# Shaping a minibinder against ribonuclease VapC

The target is the bacterial ribonuclease VapC.

Target sequence: MSPKRYVFDTYAVLALIEDEPGAQTVAEIITAQEPEIFMSIISLGEIYYILLRRKGEQVAEEVVKNTLAEESLVLVEATWTKVRDAARIKAKGRLSYADSFVLSLGKELDAPVVTGDPEILASAGGIGVEIIWIGK

Starting binder sequence: MTRRERLLADQAHARAIIARLEAAVARSNRTNPKMRAKGNYVSALFQSALNVARDFLARVERAL

In silico complex, binder last:
């Protein structure tokens, strides 16, 4: 059976960590048979600063360490090619720069993006990216 | 709501999160051959979620 590919954004990880709506869907994906999960390093940066603000430095550092240690997760670095692709998406819409990296990765990999961000959802159809919705 | 009532509510909430995450791990260990080969493997992300909930529970219980 081939691995299923997913892109996680900041929303997906925080939903699991803080038991927000969508946590169960994220947990099911992680525990599925041989998932392959991709995350932009920009999303990791967002996870860090949001947790730093909400939970303090010790929690933020621990979560980032464990995200990097997640066996099923591939961190995608922000090479110039990745930055250029995200910037092209950013230039066309109202997405944050960080969200543009998420959609760009979903497009490149032809993999669904797991998110509860309405701005990502609204933009995804125009660039042919599937969304697994975990929002309200 | 009194301080004690809030702490008891927080305690119950944290316990529910921990129970849900532990159940998910147990289900994964039963159904995923890769997880069974590793024994009681806990995803690093699940470990972080458990750590956050357990740390919160410990702080609440210390305050009670």
């Amino acid at each position: 059976m081939s691995p299923k590919r997913y892109v996680f954004d900041t929303y997906a990880v925080l939903a699991l960590i803080e038991d927000e709506p969508g946590a169960q869907t994220v947990a099911e994906i992680i525990t599925a048979q041989e998932p392959e999960i991709f995350m932009s390093i920009i999303s990791l940066g967002e996870i860090y600063y949001i947790l730093l603000r909400r939970k303090g430095e010790q929690v933020a550092e621990e979560v980032v360490k464990n995200t990097l240690a997640e066996e099923s997760l591939v961190l995608v670095e922000a090479t110039w090619t990745k930055v250029r692709d995200a910037a092209r998406i950013k230039a066309k819409g109202r997405l944050s720069y960080a969200d543009s990296f998420v959609l760009s990765l979903g497009k490149e990999l032809d993999a669904p993006v797991v998110t509860g961000d309405p701005e990502i959802l609204a933009s995804a159809g125009g660039i042919g990216v599937e969304i697994i919705w975990i929002g309200k | 709501m009194t301080r004690r009532e809030r702490l008891l509510a927080d305690q119950a909430h944290a316990r529910a999160i921990i129970a849900r995450l532990e159940a998910a791990v147990a289900r994964s260990n039963r159904t995923n051959p890769k997880m069974r080969a590793k024994g009681n493997y806990v995803s690093a992300l699940f470990q972080s979620a458990l750590n956050v909930a357990r740390d919160f529970l410990a702080r609440v219980e210390r305050a009670l």

All structures and binding effects described here come from computational prediction, and none has been measured.

## Helix 3 and the segments leading into it

Q: What do p.Lys34Asn in the binder's helix 2 and p.Ala49Tyr in its helix 3 do together?

A: Predicted affinity is lower, so the starting design remains the current lead. Binder Lys34 only grazes target Glu71, while Ala49 sets its methyl group against target Leu16 and Ile17. The mutant cannot be placed reliably on the target, leaving its contacts unknown. A tyrosine ring may be too large for the space at position 49, but this pair does not separate the effects of the two mutations.

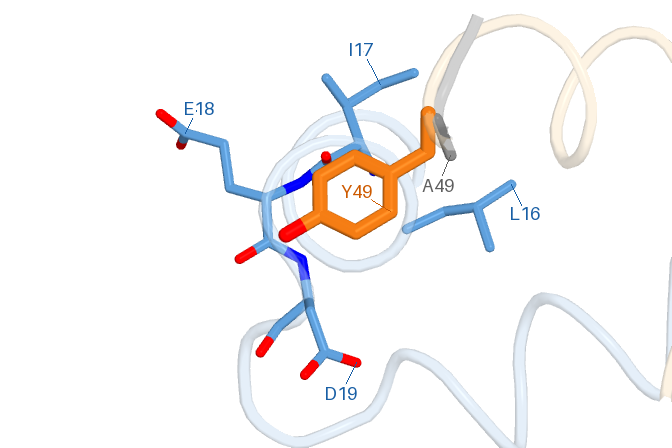
The p.Ala49Tyr mutation overlaid on the starting design's pose, with the old side chain gray, the new one orange, and target Leu16, Ile17, Glu18 and Asp19 blue. Each close-up shows one of several predicted models, with close polar atoms joined by dashes; a bond that most other predictions lack is treated as absent in the text.

Q: How does p.Ser43Pro, in the binder loop just before helix 3, compare with the current lead?

A: It is predicted to boost binding greatly, and this mutant becomes the current lead. Serine donates a hydrogen bond to target Glu70, whereas proline rests against target Ile30. Elsewhere, binder Ser28 gains a hydrogen bond to the backbone of target Thr31. The nonpolar ring probably suits Ile30, and its restricted backbone may also steady the entrance to the helix.

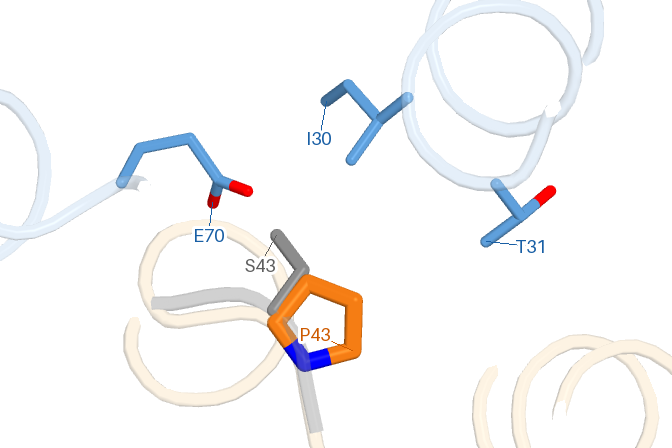
The p.Ser43Pro mutation with target Ile30, Thr31 and Glu70.

Q: What follows from p.Phe46Ile, in the first turn of binder helix 3?

A: Predicted affinity is higher, and the mutation is carried forward. In the current lead, phenylalanine lies against target Ala27, Ile30 and Thr31. Isoleucine keeps Ala27 and Ile30 and trades Thr31 for Leu16. Both side chains are hydrophobic, so the likely difference is shape, with a compact branched group fitting this helical surface better than a broad ring.

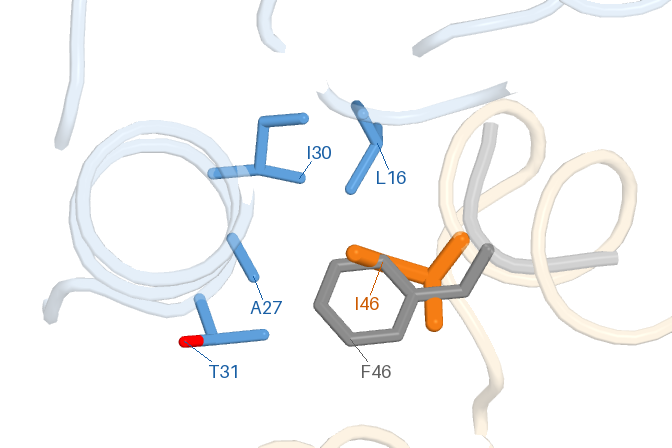
The p.Phe46Ile mutation among target Leu16, Ala27, Ile30 and Thr31.

Q: What is the effect of pairing p.His13Arg in binder helix 1 with p.Asn32Ser in the loop after it?

A: Predicted binding is essentially unchanged, and neither mutation is kept. At binder position 13, a hydrogen bond to target Asp19 becomes a salt bridge. At position 32, the hydrogen bond moves from the backbone of target Ala32 to that of Gln33, a residue both side chains lean on. These may be even trades of one polar contact for another, although opposing effects could also cancel.

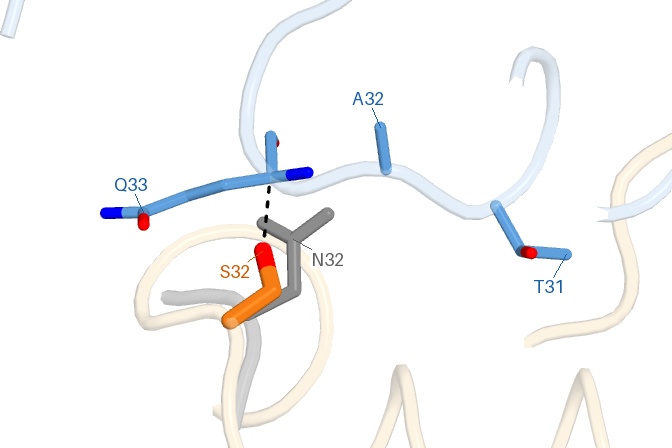
The p.Asn32Ser mutation beside target Thr31, Ala32 and Gln33.

Q: How does the binder fare with p.Ala49Ser in helix 3?

A: The mutation is predicted to diminish binding, so alanine stays. Serine preserves the contacts with target Leu16 and Ile17 and adds a hydrogen bond to the Leu16 backbone. A hydroxyl must shed water to sit against hydrophobic side chains, and the new bond probably fails to repay that cost.

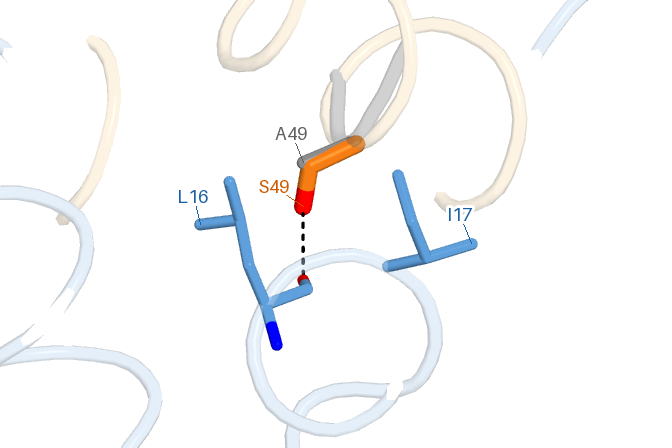
The p.Ala49Ser mutation with target Leu16 and Ile17.

Q: What about p.Ala49Leu at the same position?

A: Predicted affinity is much lower, and the current lead stands. Alanine nestles against target Leu16 and Ile17, but the leucine mutant yields no dependable bound arrangement. Leucine has suitable chemistry for such a patch, which points to size as the problem. Together with the serine and tyrosine mutants, it suggests that position 49 needs to be both small and nonpolar.

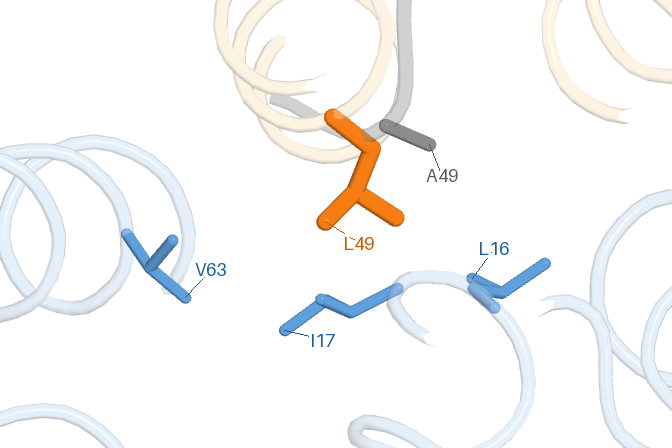
The p.Ala49Leu mutation with target Leu16, Ile17 and Val63.

## The face of helix 1 and the start of helix 3

Q: What does p.Ala24Ile do in binder helix 1?

A: It is predicted to boost binding and joins the current lead. Alanine hardly reaches target Thr31, whereas isoleucine spans Gln24, Ala27 and Thr31 along one face of a target helix. Binder Asn32 also gains a hydrogen bond to the Thr31 backbone, while binder Ile46 loses contact with target Leu16. The larger side chain appears to fill space that alanine leaves empty.

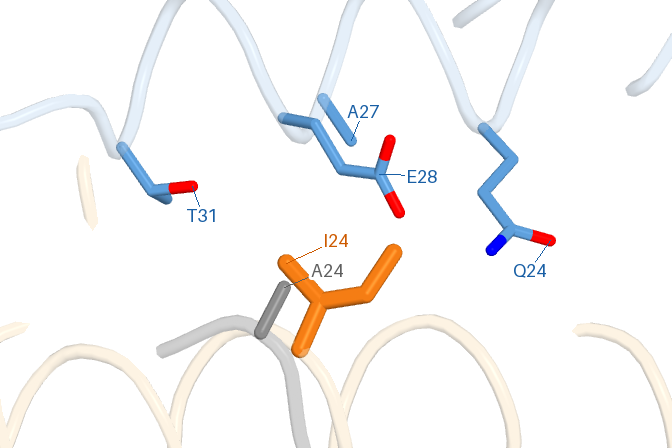
The p.Ala24Ile mutation alongside target Gln24, Ala27, Glu28 and Thr31.

Q: What happens when p.Ser28Ala in binder helix 1 accompanies p.Ala44Pro at the start of helix 3?

A: Predicted affinity is higher, and both mutations are carried forward. Binder position 28 gives up its hydrogen bond to target Thr31 but still sits against it. Pro44 retains alanine's contacts with target Asn66 and Ala69, including the backbone hydrogen bond to Asn66. Lacking an amide hydrogen, it loses the bond to target Glu70 and lies against that residue instead, while binder Leu45 loses its own packing there.

Proline often suits the first position of a helix, and alanine favors helices more than serine does. Either could help, so the gain belongs to the pair.

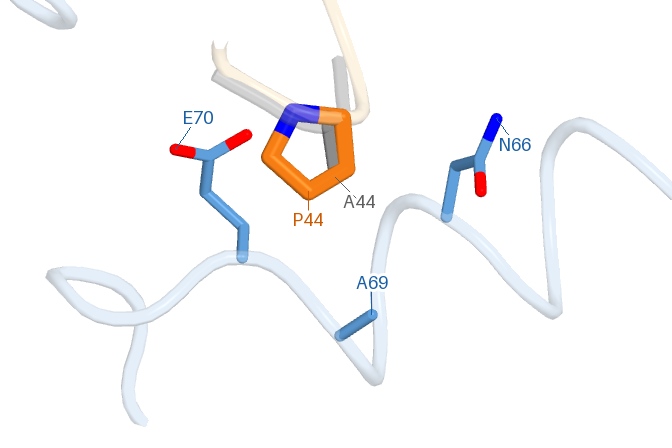
The p.Ala44Pro mutation with target Asn66, Ala69 and Glu70.

Q: How does p.Ile17Ser, midway along binder helix 1, affect the design?

A: Predicted affinity stays about level, and the mutation is not adopted. Isoleucine touches target Asp19, and serine keeps that contact while adding a hydrogen bond. Binder His13 also gains a hydrogen bond to Asp19, but binder Arg20 loses its contact with target Gln24. The changes may offset each other, or the new bonds may offer little over bonds to water.

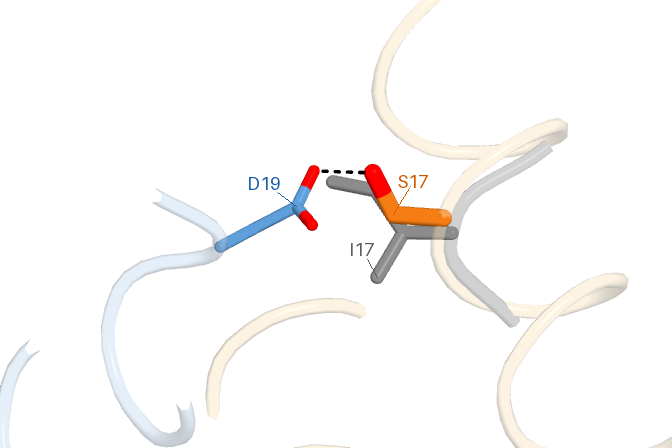
The p.Ile17Ser mutation next to target Asp19.

Q: What is the result of p.Ala28Gly, near the end of binder helix 1?

A: There is no clear shift in predicted binding, so Ala28 remains. Its methyl group rests on target Thr31, which glycine only brushes. That small contact seems to contribute little.

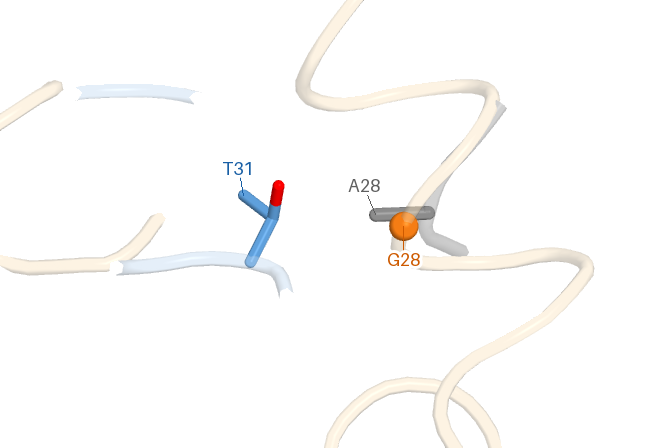
The p.Ala28Gly mutation next to target Thr31.

Q: And if p.Ile17Ser and p.Ala28Gly are combined?

A: The double mutant roughly matches the current lead in predicted affinity and is set aside. Binder Ser17 and His13 again form hydrogen bonds to target Asp19, binder Arg20 leaves target Gln24, and Gly28 has scant contact with target Thr31. The contacts repeat those of the single mutants, with no sign of cooperation.

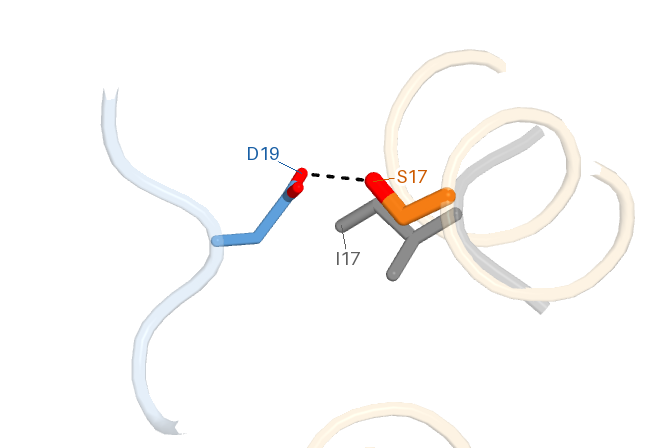
The p.Ile17Ser mutation in the double mutant, with target Asp19.

## The hydrophobic center and its surroundings

Q: What does p.Asp55Glu do, farther along binder helix 3?

A: Predicted affinity is about the same, and the current lead is retained. Neither aspartate nor glutamate makes a lasting contact with the target. Lengthening the side chain while keeping its charge presumably leaves the interface undisturbed.

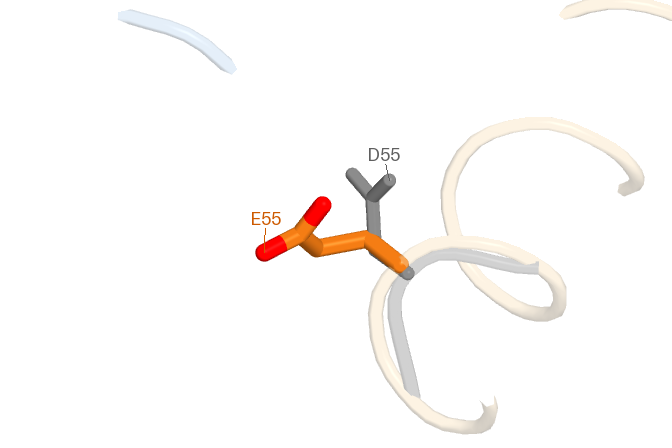
The p.Asp55Glu mutation, with no target residue near enough to be drawn.

Q: How does p.Leu45Tyr fare in the first turn of binder helix 3?

A: It is predicted to diminish binding, so leucine stays. Leu45 fits against target Ile30, Asn66 and Thr67, with a backbone hydrogen bond to Glu70. Tyrosine keeps these, reaches target Val13 and Leu73, and forms a hydrogen bond to Thr67.

Other binder residues lose contacts, however: Ile24 with target Gln24, Ile46 with target Ile30, and Ala49 with target Ile17. The bulky ring may prop the surfaces apart, gaining local contacts at the expense of the overall fit.

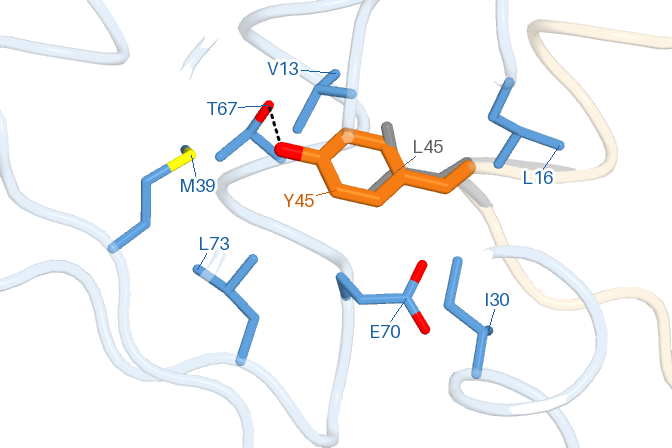
The p.Leu45Tyr mutation amid target Val13, Leu16, Ile30, Met39, Thr67, Glu70 and Leu73.

Q: What comes of p.Met35Ser in binder helix 2?

A: This mutant has lower predicted affinity and is not kept. Methionine extends to target Thr31, while serine makes no consistent target contact. A long nonpolar side chain is probably needed to cover Thr31 from this distance.

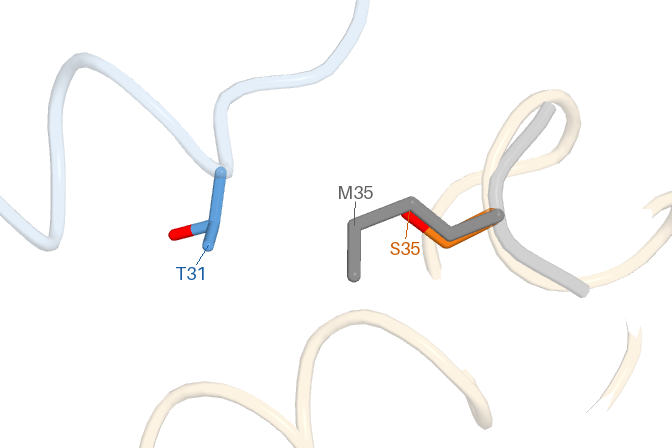
The p.Met35Ser mutation with target Thr31.

Q: How does the design respond to p.Arg20Met in binder helix 1?

A: Predicted binding holds steady, and arginine is retained. Arg20 forms a salt bridge with target Asp19 and lies along target Gln24, whereas methionine keeps only the Gln24 contact. The salt bridge seems dispensable, perhaps because water solvates the separated charges nearly as well.

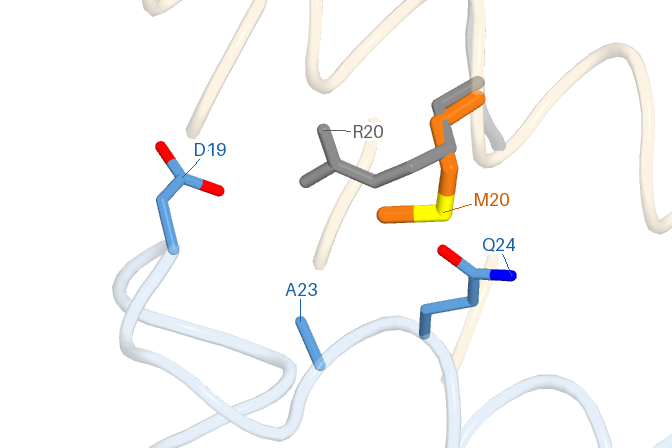
The p.Arg20Met mutation near target Asp19, Ala23 and Gln24.

Q: What is the effect of p.Ile46Val in binder helix 3?

A: Predicted affinity is little changed, so the current lead keeps isoleucine. Ile46 presses on target Ala27 and Ile30, while the shorter valine only skims these and Leu16. Binder Pro43 picks up a contact with target Thr31, which may compensate. The result fits the idea that a compact branched shape matters more here than exact length.

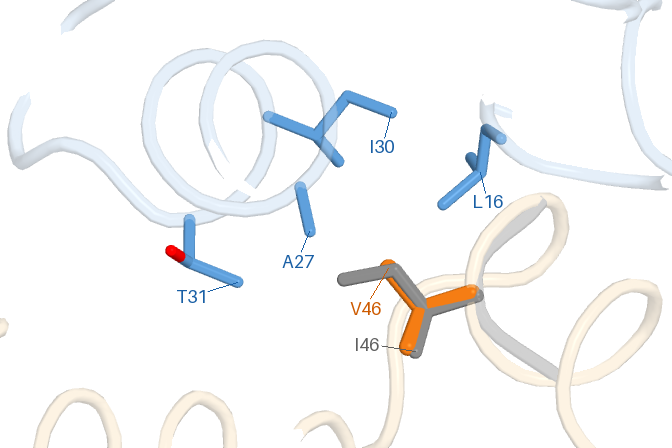
The p.Ile46Val mutation among target Leu16, Ala27, Ile30 and Thr31.

## The whole interface

The best design overall carries p.Ala24Ile, p.Ser28Ala, p.Ser43Pro, p.Ala44Pro and p.Phe46Ile. Its predicted affinity is much higher than that of the starting design, and its interface is modelled with confidence.

Final binder sequence: MTRRERLLADQAHARAIIARLEAIVARANRTNPKMRAKGNYVPPLIQSALNVARDFLARVERAL

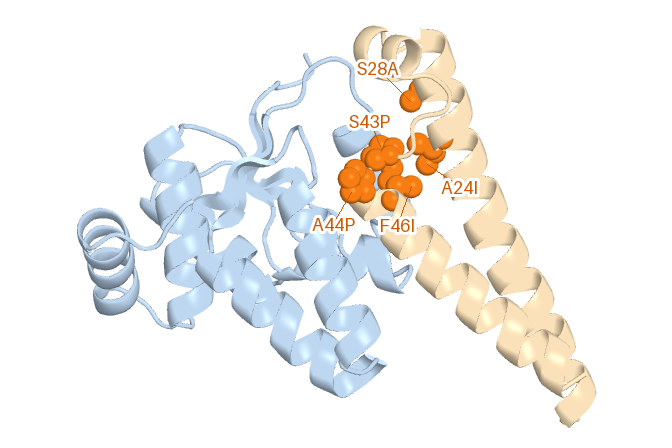
The final complex, with the target pale blue, the binder pale orange, and side chains that differ from the start as orange spheres.

The predictions favor a closely fitted nonpolar surface around the start of binder helix 3. Position 43 does well with proline against target Ile30, and position 45 with leucine against target Ile30, Asn66 and Thr67. Position 46 suits isoleucine or valine near target Ala27 and Ile30, while position 49 prefers alanine against target Leu16 and Ile17. Pro44, beside target Asn66, Ala69 and Glu70, is favored in combination with Ala28.

Around target Thr31, the predictions favor nonpolar side chains with more reach, namely isoleucine at binder position 24 and methionine at 35. Binder positions 13, 17, 20, 28, 32 and 55 appear more tolerant of the substitutions tried. The final model also has salt bridges from binder Arg27 and Lys38 to target Glu28 and Glu71, and hydrogen bonds from binder Ser48 and Asn51 to target Asn66 and Glu62, though no mutant tests their worth.

The predictions disfavor the aromatic rings tried at binder positions 45 and 46, a bulky or polar residue at 49, and a short side chain at 24 or 35. Across these mutants, predicted affinity follows the fit of the nonpolar surfaces more closely than the addition of hydrogen bonds.